The target is a regulator of ribonuclease activity B domain-containing protein from Betaproteobacteria, possibly a single domain of it: MTRYIDFTFLFAEPDEAEAFADDCAELEYQVDISEYDGDDDRYGWIAIVTLKMEPHSAPMTAAEIAMRGFATRHGGRYAGWA

The starting binder is a nanobody of 126 residues, numbered here sequentially along its chain: QVQLVESGGGLVQAGGSLRLSCAASGNINGPYEMGWYRQTPGSQRELVATIGLGETFPAGNTNYVDSVKGRFTISGDNAKNTVYLQMSSLKPEDTAVYYCNLIRTFENPPFKIHYWGQGTQVTVSS

Computed backbone of the complex, before any changes:
Amino acid sequence: MTRYIDFTFLFAEPDEAEAFADDCAELEYQVDISEYDGDDDRYGWIAIVTLKMEPHSAPMTAAEIAMRGFATRHGGRYAGWA
Amino acid sequence: QVQLVESGGGLVQAGGSLRLSCAASGNINGPYEMGWYRQTPGSQRELVATIGLGETFPAGNTNYVDSVKGRFTISGDNAKNTVYLQMSSLKPEDTAVYYCNLIRTFENPPFKIHYWGQGTQVTVSS
Repeated sequence: MTRYIDFTFLFAEPDEAEAFADDCAELEYQVDISEYDGDDDRYGWIAIVTLKMEPHSAPMTAAEIAMRGFATRHGGRYAGWA
Repeated sequence: QVQLVESGGGLVQAGGSLRLSCAASGNINGPYEMGWYRQTPGSQRELVATIGLGETFPAGNTNYVDSVKGRFTISGDNAKNTVYLQMSSLKPEDTAVYYCNLIRTFENPPFKIHYWGQGTQVTVSS
């Protein structure tokens, strides 16, 4: 069954998160970016992509791979999905 | 990318009624909370009412500040990501700017994101 899924990414700097969001926009993915005040001093910014799809489906795997690539390009870390 | 659009404020005489609406746009996963806060000049923004919403949320839990209990009713429409505040038996002390709020909670990492509307004026004349 399809549902909304959050994919979460962490970045050290806001410019990195914005560049990630620009890459996601090419796929028409909307990204929410916020300051992140977690326990890990390396990351000050969180980016969240929310997509509607079937969990563990081929489309989800493809989206996940693409976004992890965008994050790595800009120095980000994939924190997972829910 | 969540945006809140408020409506329904205005001028009303004491004892009257108003209905505020707030629609959330954007993709929202799982349960979330929406509500209304109000603020007068020189004071902190205070909670008025909240309601739980979302894809898997059980029937919405509501919460109210004591001063509005029995007079205000918050309700939600999950299909429209919209919250309503029905205000009845309005008093001059209810005069304020009313702000819509949406809170998303994330578990891993633990984090909350607050979204705010621009506010709508409610003025209750005597």

The site is formed mainly by target strands, where the acidic Asp6 and Asp32 lie among Tyr4, Ser34, Ile46, Ile48 and Thr50, with Tyr36 on a loop. The nanobody meets it with CDR1, CDR3 and its amino terminus. All structures and binding changes described here are computed, not measured. Each mutant is built on, and compared with, the best design so far, called the parent.

The first mutant combines Asn29His in CDR1 with Glu55Ser in CDR2. Asn29 rests against target Tyr4 and hydrogen bonds to target Asp6 and the Ala82 backbone, while Glu55 only grazes Tyr4. Once these replacements are made, the predicted interaction is undermined. The mutant cannot be placed reliably on the target, so its contacts offer no explanation.

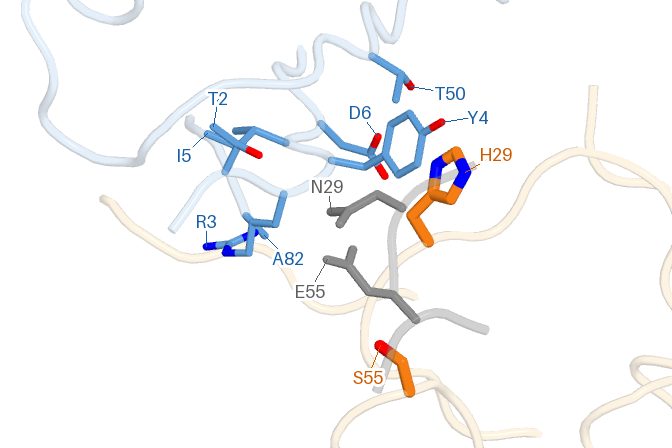
Asn29His and Glu55Ser are shown near target Tyr4, Asp6 and Ala82, with old side chains in gray, new ones in orange and target residues in blue. Each close-up shows one of several predicted models, with close polar atoms joined by dashes; the description keeps to bonds found in a majority of the models.

Asn29Tyr changes the same CDR1 residue, and comes with Phe106Lys in CDR3, where the phenyl ring lies against target Asp6 and Ile48. The predicted outcome, relative to the parent, is a loss. No dependable structure emerges, though lysine may cover Ile48 less well than a flat, nonpolar ring does.

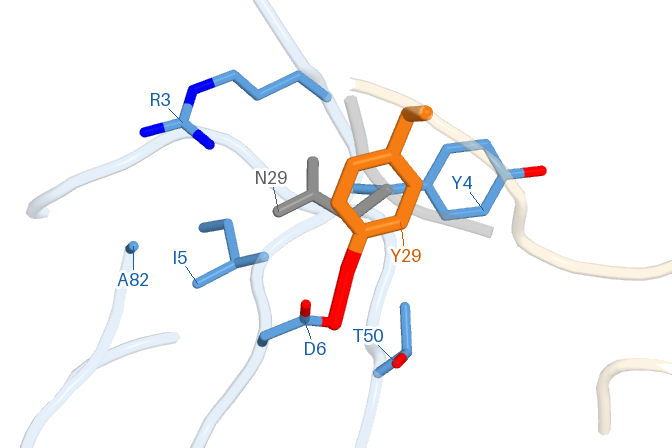
Asn29Tyr is shown with target Tyr4, Asp6, Thr50 and Ala82.

Gly26Ser alters a CDR1 residue with no steady contact, while Arg104Gln replaces a CDR3 arginine that forms salt bridges with target Asp6 and Asp32 and a hydrogen bond with Thr50. This mutant is predicted to be a weaker binder than its parent. Its placement is uncertain, but neutral glutamine cannot form salt bridges, which is a plausible cause.

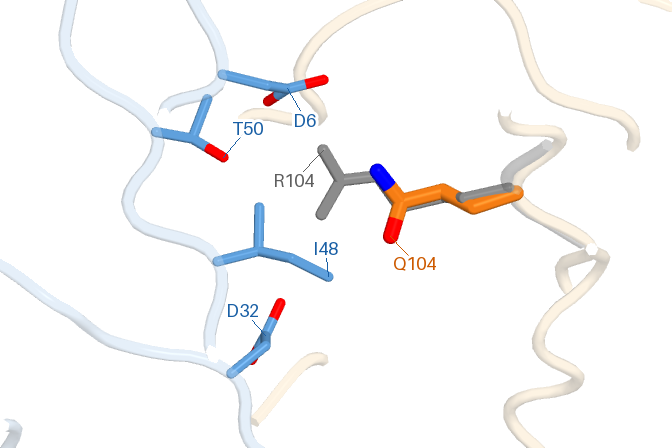
Arg104Gln is overlaid on the parent's pose beside target Asp6, Asp32, Ile48 and Thr50.

Arg104Glu reverses that charge, alongside Asn27Leu in CDR1, where asparagine touches target Tyr4 and hydrogen bonds to the Thr50 backbone. Predicted binding deteriorates. The geometry is unresolved, although a carboxylate would probably be repelled by the two target aspartates.

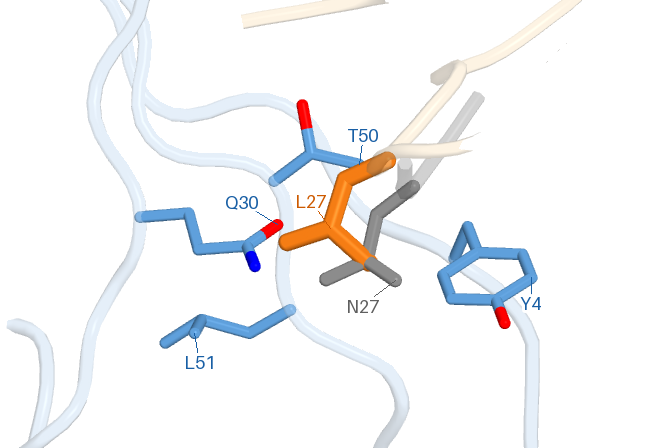
Asn27Leu is overlaid on the parent's pose near target Tyr4, Gln30 and Thr50.

Gly26Glu adds a charge at a position without steady contact, and Phe106Tyr adds a hydroxyl to the ring lying on target Asp6 and Ile48. Under these replacements, the interface is expected to become weaker. With no trustworthy arrangement to inspect, the cause remains open.

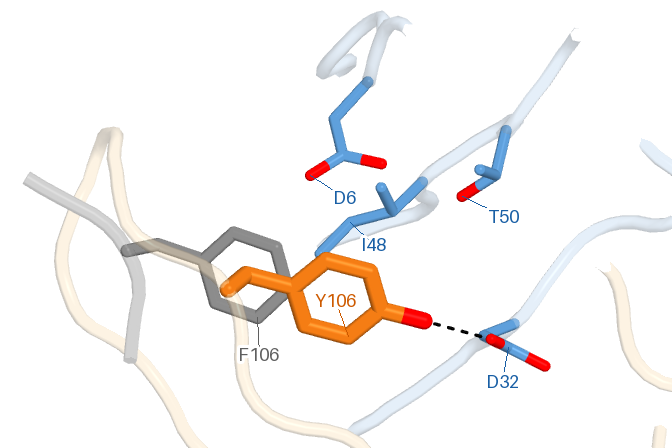
Phe106Tyr is shown with target Asp6, Asp32, Ile48 and Thr50.

Asn29Leu replaces the amide that bonds to target Asp6 and Ala82, and Pro109Leu replaces a CDR3 proline resting on target Tyr36 and Ile46. With this pair, the modelled interaction is reinforced, and the mutant becomes the parent. The binder shifts: Leu29 meets target Tyr4 and Thr50, Leu109 meets target Asp6, Thr8 and Ile48, and binder Asn108 reaches target Ala82. Added nonpolar contact and a loop freed from proline may both help, and the hydrogen bonds of Asn29 appear dispensable.

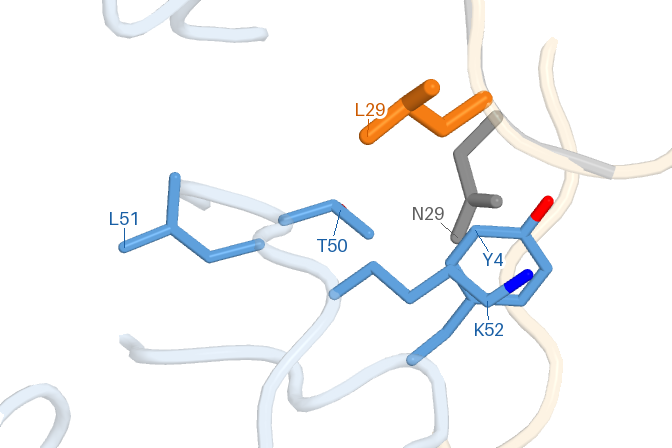
Asn29Leu is shown near target Tyr4 and Thr50, with the earlier binder overlaid on the new pose.

Leu29His revisits the contact with target Tyr4 and Thr50, while Ile113Val shortens a CDR3 side chain now lying against target Asp32 and Ser34. Once both are made, the predicted interaction is greatly strengthened, and both are carried forward. The binder moves again, with His29 on target Tyr4 and Val113 on target Ile46. Binder Gln1 and Val2 gain hydrogen bonds to the target's Ile33 backbone and Asp32, respectively. Binder Arg104 loses its salt bridge to Asp32, Phe106 its contact there, and Asn108 its contact with target Ala82.

The gain may come from this reseating as a whole, which gives the valine a hydrophobic partner and engages the amino terminus. His29 also appeared in the first, less favorable mutant, so its value probably depends on the residues accompanying it.

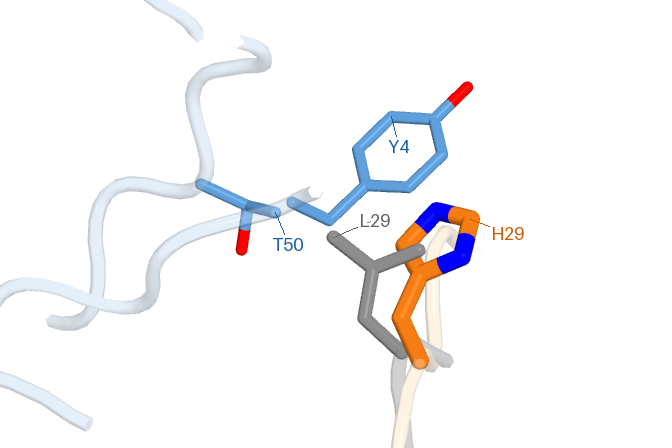
Leu29His is shown with target Tyr4 and Thr50, with the earlier binder overlaid on the new pose.

Leu109Val and Phe111Thr shrink two CDR3 side chains. In the current parent, Leu109 lies on target Gly80, and Phe111 sits among target Thr8, Tyr36, Ile46 and Ala79. The computed outcome is a large loss. Val109 merely brushes the surface, and Thr111 keeps Tyr36 while adding a hydrogen bond to target Asp37. New polar contacts, here and elsewhere, apparently fail to repay the lost hydrophobic packing.

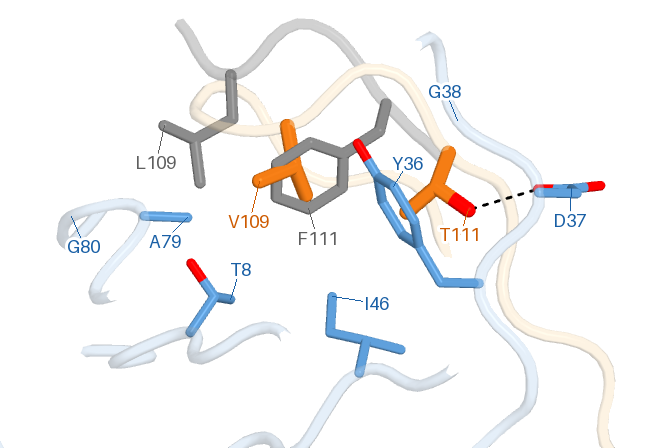
Leu109Val and Phe111Thr are shown with target Thr8, Tyr36, Asp37, Ile46, Ala79 and Gly80.

Asn108His and His114Asn change two CDR3 residues that have no steady contact with the target. The mutant is predicted to be a stronger binder, and it becomes the parent. Neither new side chain makes a lasting contact, but binder Phe106 gains target Thr8 and binder Leu109 gains target Trp81. The effect may be indirect, through the shape of the loop.

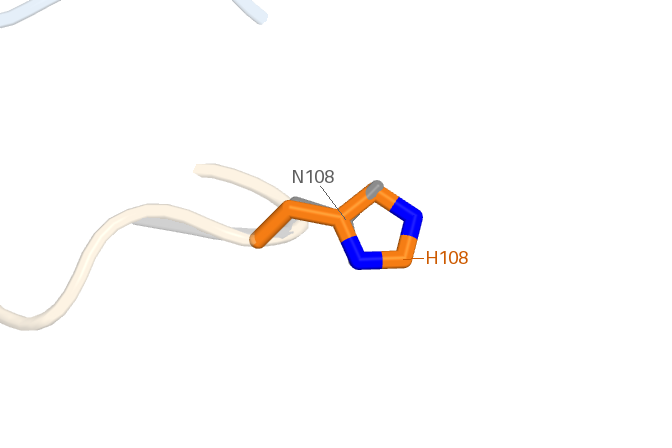
Asn108His is shown with no target residue close enough to be drawn.

Arg104His is paired with Phe106Tyr. In this parent, Arg104 again bridges target Asp6 and Asp32 and also contacts Ile48 and Thr50, while Phe106 covers target Asp6, Thr8 and Ile48. Predicted binding deteriorates sharply, and no reliable placement is found. Histidine, shorter and mostly neutral, is unlikely to span both aspartates, though the tyrosine may also contribute.

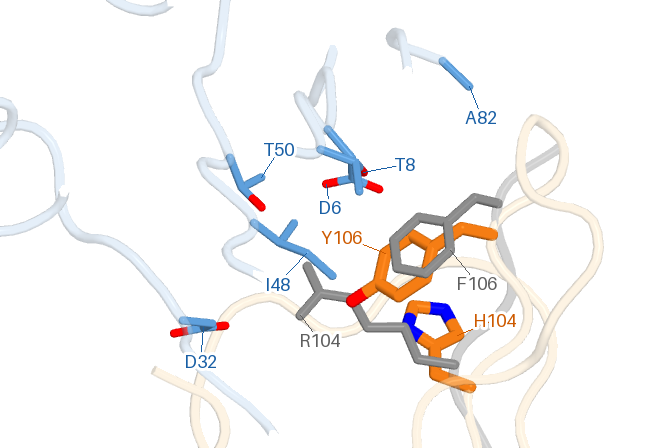
Arg104His and Phe106Tyr are shown with target Asp6, Thr8, Asp32, Ile48 and Thr50.

Phe106Leu exchanges that same ring for a branched side chain, and Glu107Ser changes a CDR3 neighbor that only skims target Ala82. Under these replacements, the interface is expected to become much weaker. Ser107 remains peripheral, while Leu106 keeps target Asp6 but loses Thr8 and Ile48. Binder Arg104 also loses its hydrogen bond to target Thr50. Leucine seems to lack the breadth to cover this patch.

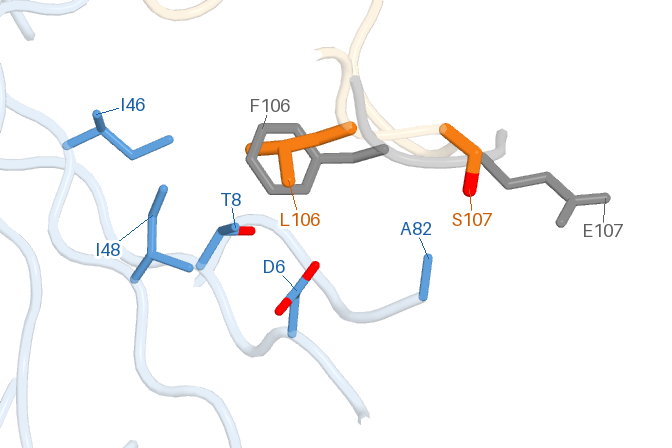
Phe106Leu and Glu107Ser are shown with target Asp6, Thr8, Ile48 and Ala82.

Phe111Ser and Val113Thr introduce hydroxyl groups at two binder positions that both touch target Ile46. With this pair, the modelled interaction is severely undermined. Thr113 stays on Ile46, but Ser111 bonds to the backbone of target Asp37 and Gly38, and the binder shifts, with Arg104 losing target Ile48 and Thr50. Vacating the hydrophobic seat of Phe111 is a likely cause.

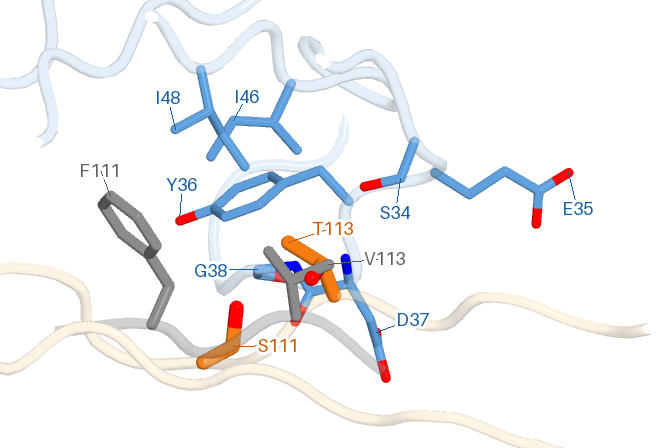
Phe111Ser and Val113Thr are shown with target Tyr36, Asp37, Gly38 and Ile46.

His29Asp replaces the ring on target Tyr4, and Arg104His replaces the bridge between the target aspartates. Once these are made, the predicted interaction is greatly weakened. The structure is uncertain, but adding a negative charge while removing a positive one should suit this acidic site poorly.

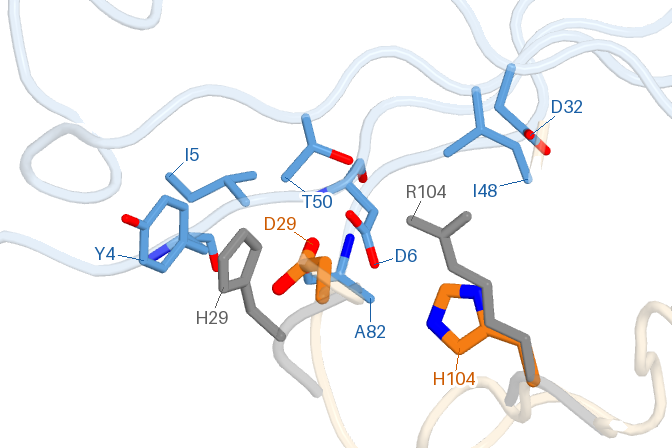
His29Asp and Arg104His are overlaid on the parent's pose near target Tyr4, Asp6 and Asp32.

Phe106Tyr and Phe111Tyr each add a hydroxyl, one to the ring on target Ile48 and the other to the ring on target Ile46. The computed outcome against the parent is a large loss. In a shifted pose, Tyr106 keeps target Asp6 and Ile48 but loses Thr8, and Tyr111 leaves its former neighbors for target Gly38. The site may have neither room nor a bonding partner for a buried hydroxyl.

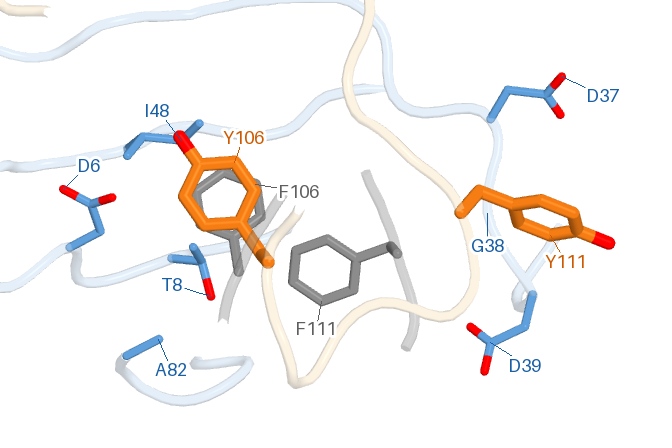
Phe106Tyr and Phe111Tyr are shown with target Asp6, Thr8, Gly38 and Ile48.

Asn27Leu changes a CDR1 contact with target Thr50, while Phe111Trp enlarges the ring among target Thr8, Tyr36, Ile46 and Ala79. This mutant is predicted to be a much weaker binder. Leu27 adds target Tyr4, Trp111 trades target Thr8 for Leu10, and binder Val2 no longer packs against target Asp32. These modest changes do not explain so large a loss.

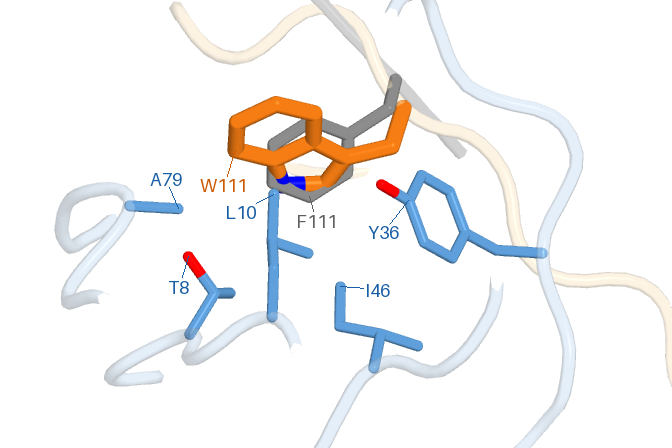
Phe111Trp is shown with target Thr8, Leu10, Tyr36, Ile46 and Ala79.

Leu109Ile moves a branch in the side chain lying on target Gly80 and Trp81, and Phe111Leu makes the contact with target Tyr36 and its neighbors aliphatic. Predicted binding deteriorates markedly. Ile109 keeps both partners, whereas Leu111 retains only Tyr36, and the binder's amino terminus loses contacts with target Asp32. Hydrophobicity alone seems insufficient at position 111.

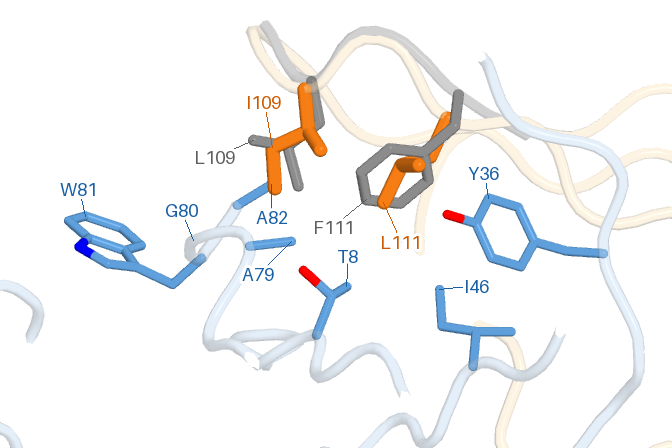
Leu109Ile and Phe111Leu are shown with target Tyr36, Ile46, Gly80 and Trp81.

Leu109Arg puts a charge where leucine meets target Gly80 and Trp81, and Val113Ile restores the original residue where valine meets target Ile46. Under these replacements, the interface is expected to become far weaker. No dependable structure distinguishes a poorly accommodated arginine from the effect of the extra bulk at position 113.

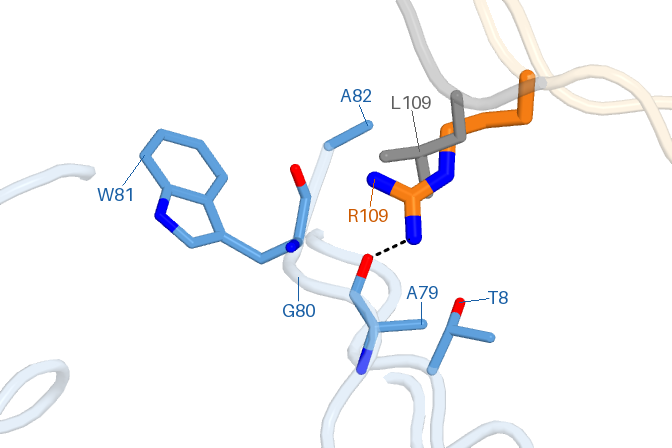
Leu109Arg is shown with target Thr8, Ala79, Gly80 and Trp81.

The best design overall carries Asn29His, Asn108His, Pro109Leu, Ile113Val and His114Asn. Its interface is modelled with confidence, and it is predicted to bind far better than the starting nanobody: QVQLVESGGGLVQAGGSLRLSCAASGNIHGPYEMGWYRQTPGSQRELVATIGLGETFPAGNTNYVDSVKGRFTISGDNAKNTVYLQMSSLKPEDTAVYYCNLIRTFEHLPFKVNYWGQGTQVTVSS

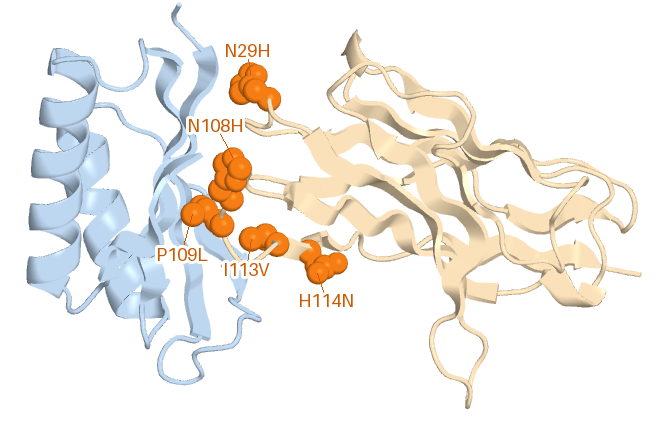
The final complex is shown with the target in pale blue, the binder in pale orange and the side chains that differ from the start as orange spheres.

The predictions favor a binder whose CDR3 answers the target's acidic pair with a positive charge and covers the adjacent surface with closely fitted nonpolar groups. Binder Arg104 bridges target Asp6 and Asp32, Phe106 covers target Thr8 and Ile48, and Phe111 sits among target Thr8, Tyr36, Ile46 and Ala79. Around this core, they favor leucine at 109 against target Gly80 and Trp81, a compact valine at 113 against target Ile46, and histidine at 29 against target Tyr4. Binder Asn27 rests on target Thr50, Gln1, Val2 and Tyr115 hydrogen bond to target Asp32, and the binder's His108 and Asn114 may help indirectly.

Because the replacements come in pairs, each preference for a single residue is an inference. Within that limit, the predictions argue against neutral or acidic residues at 104, against smaller or more polar substitutes for either phenylalanine, and against a larger ring at 111. Extra hydrogen bonds do not appear to compensate for giving up the packing of those two rings.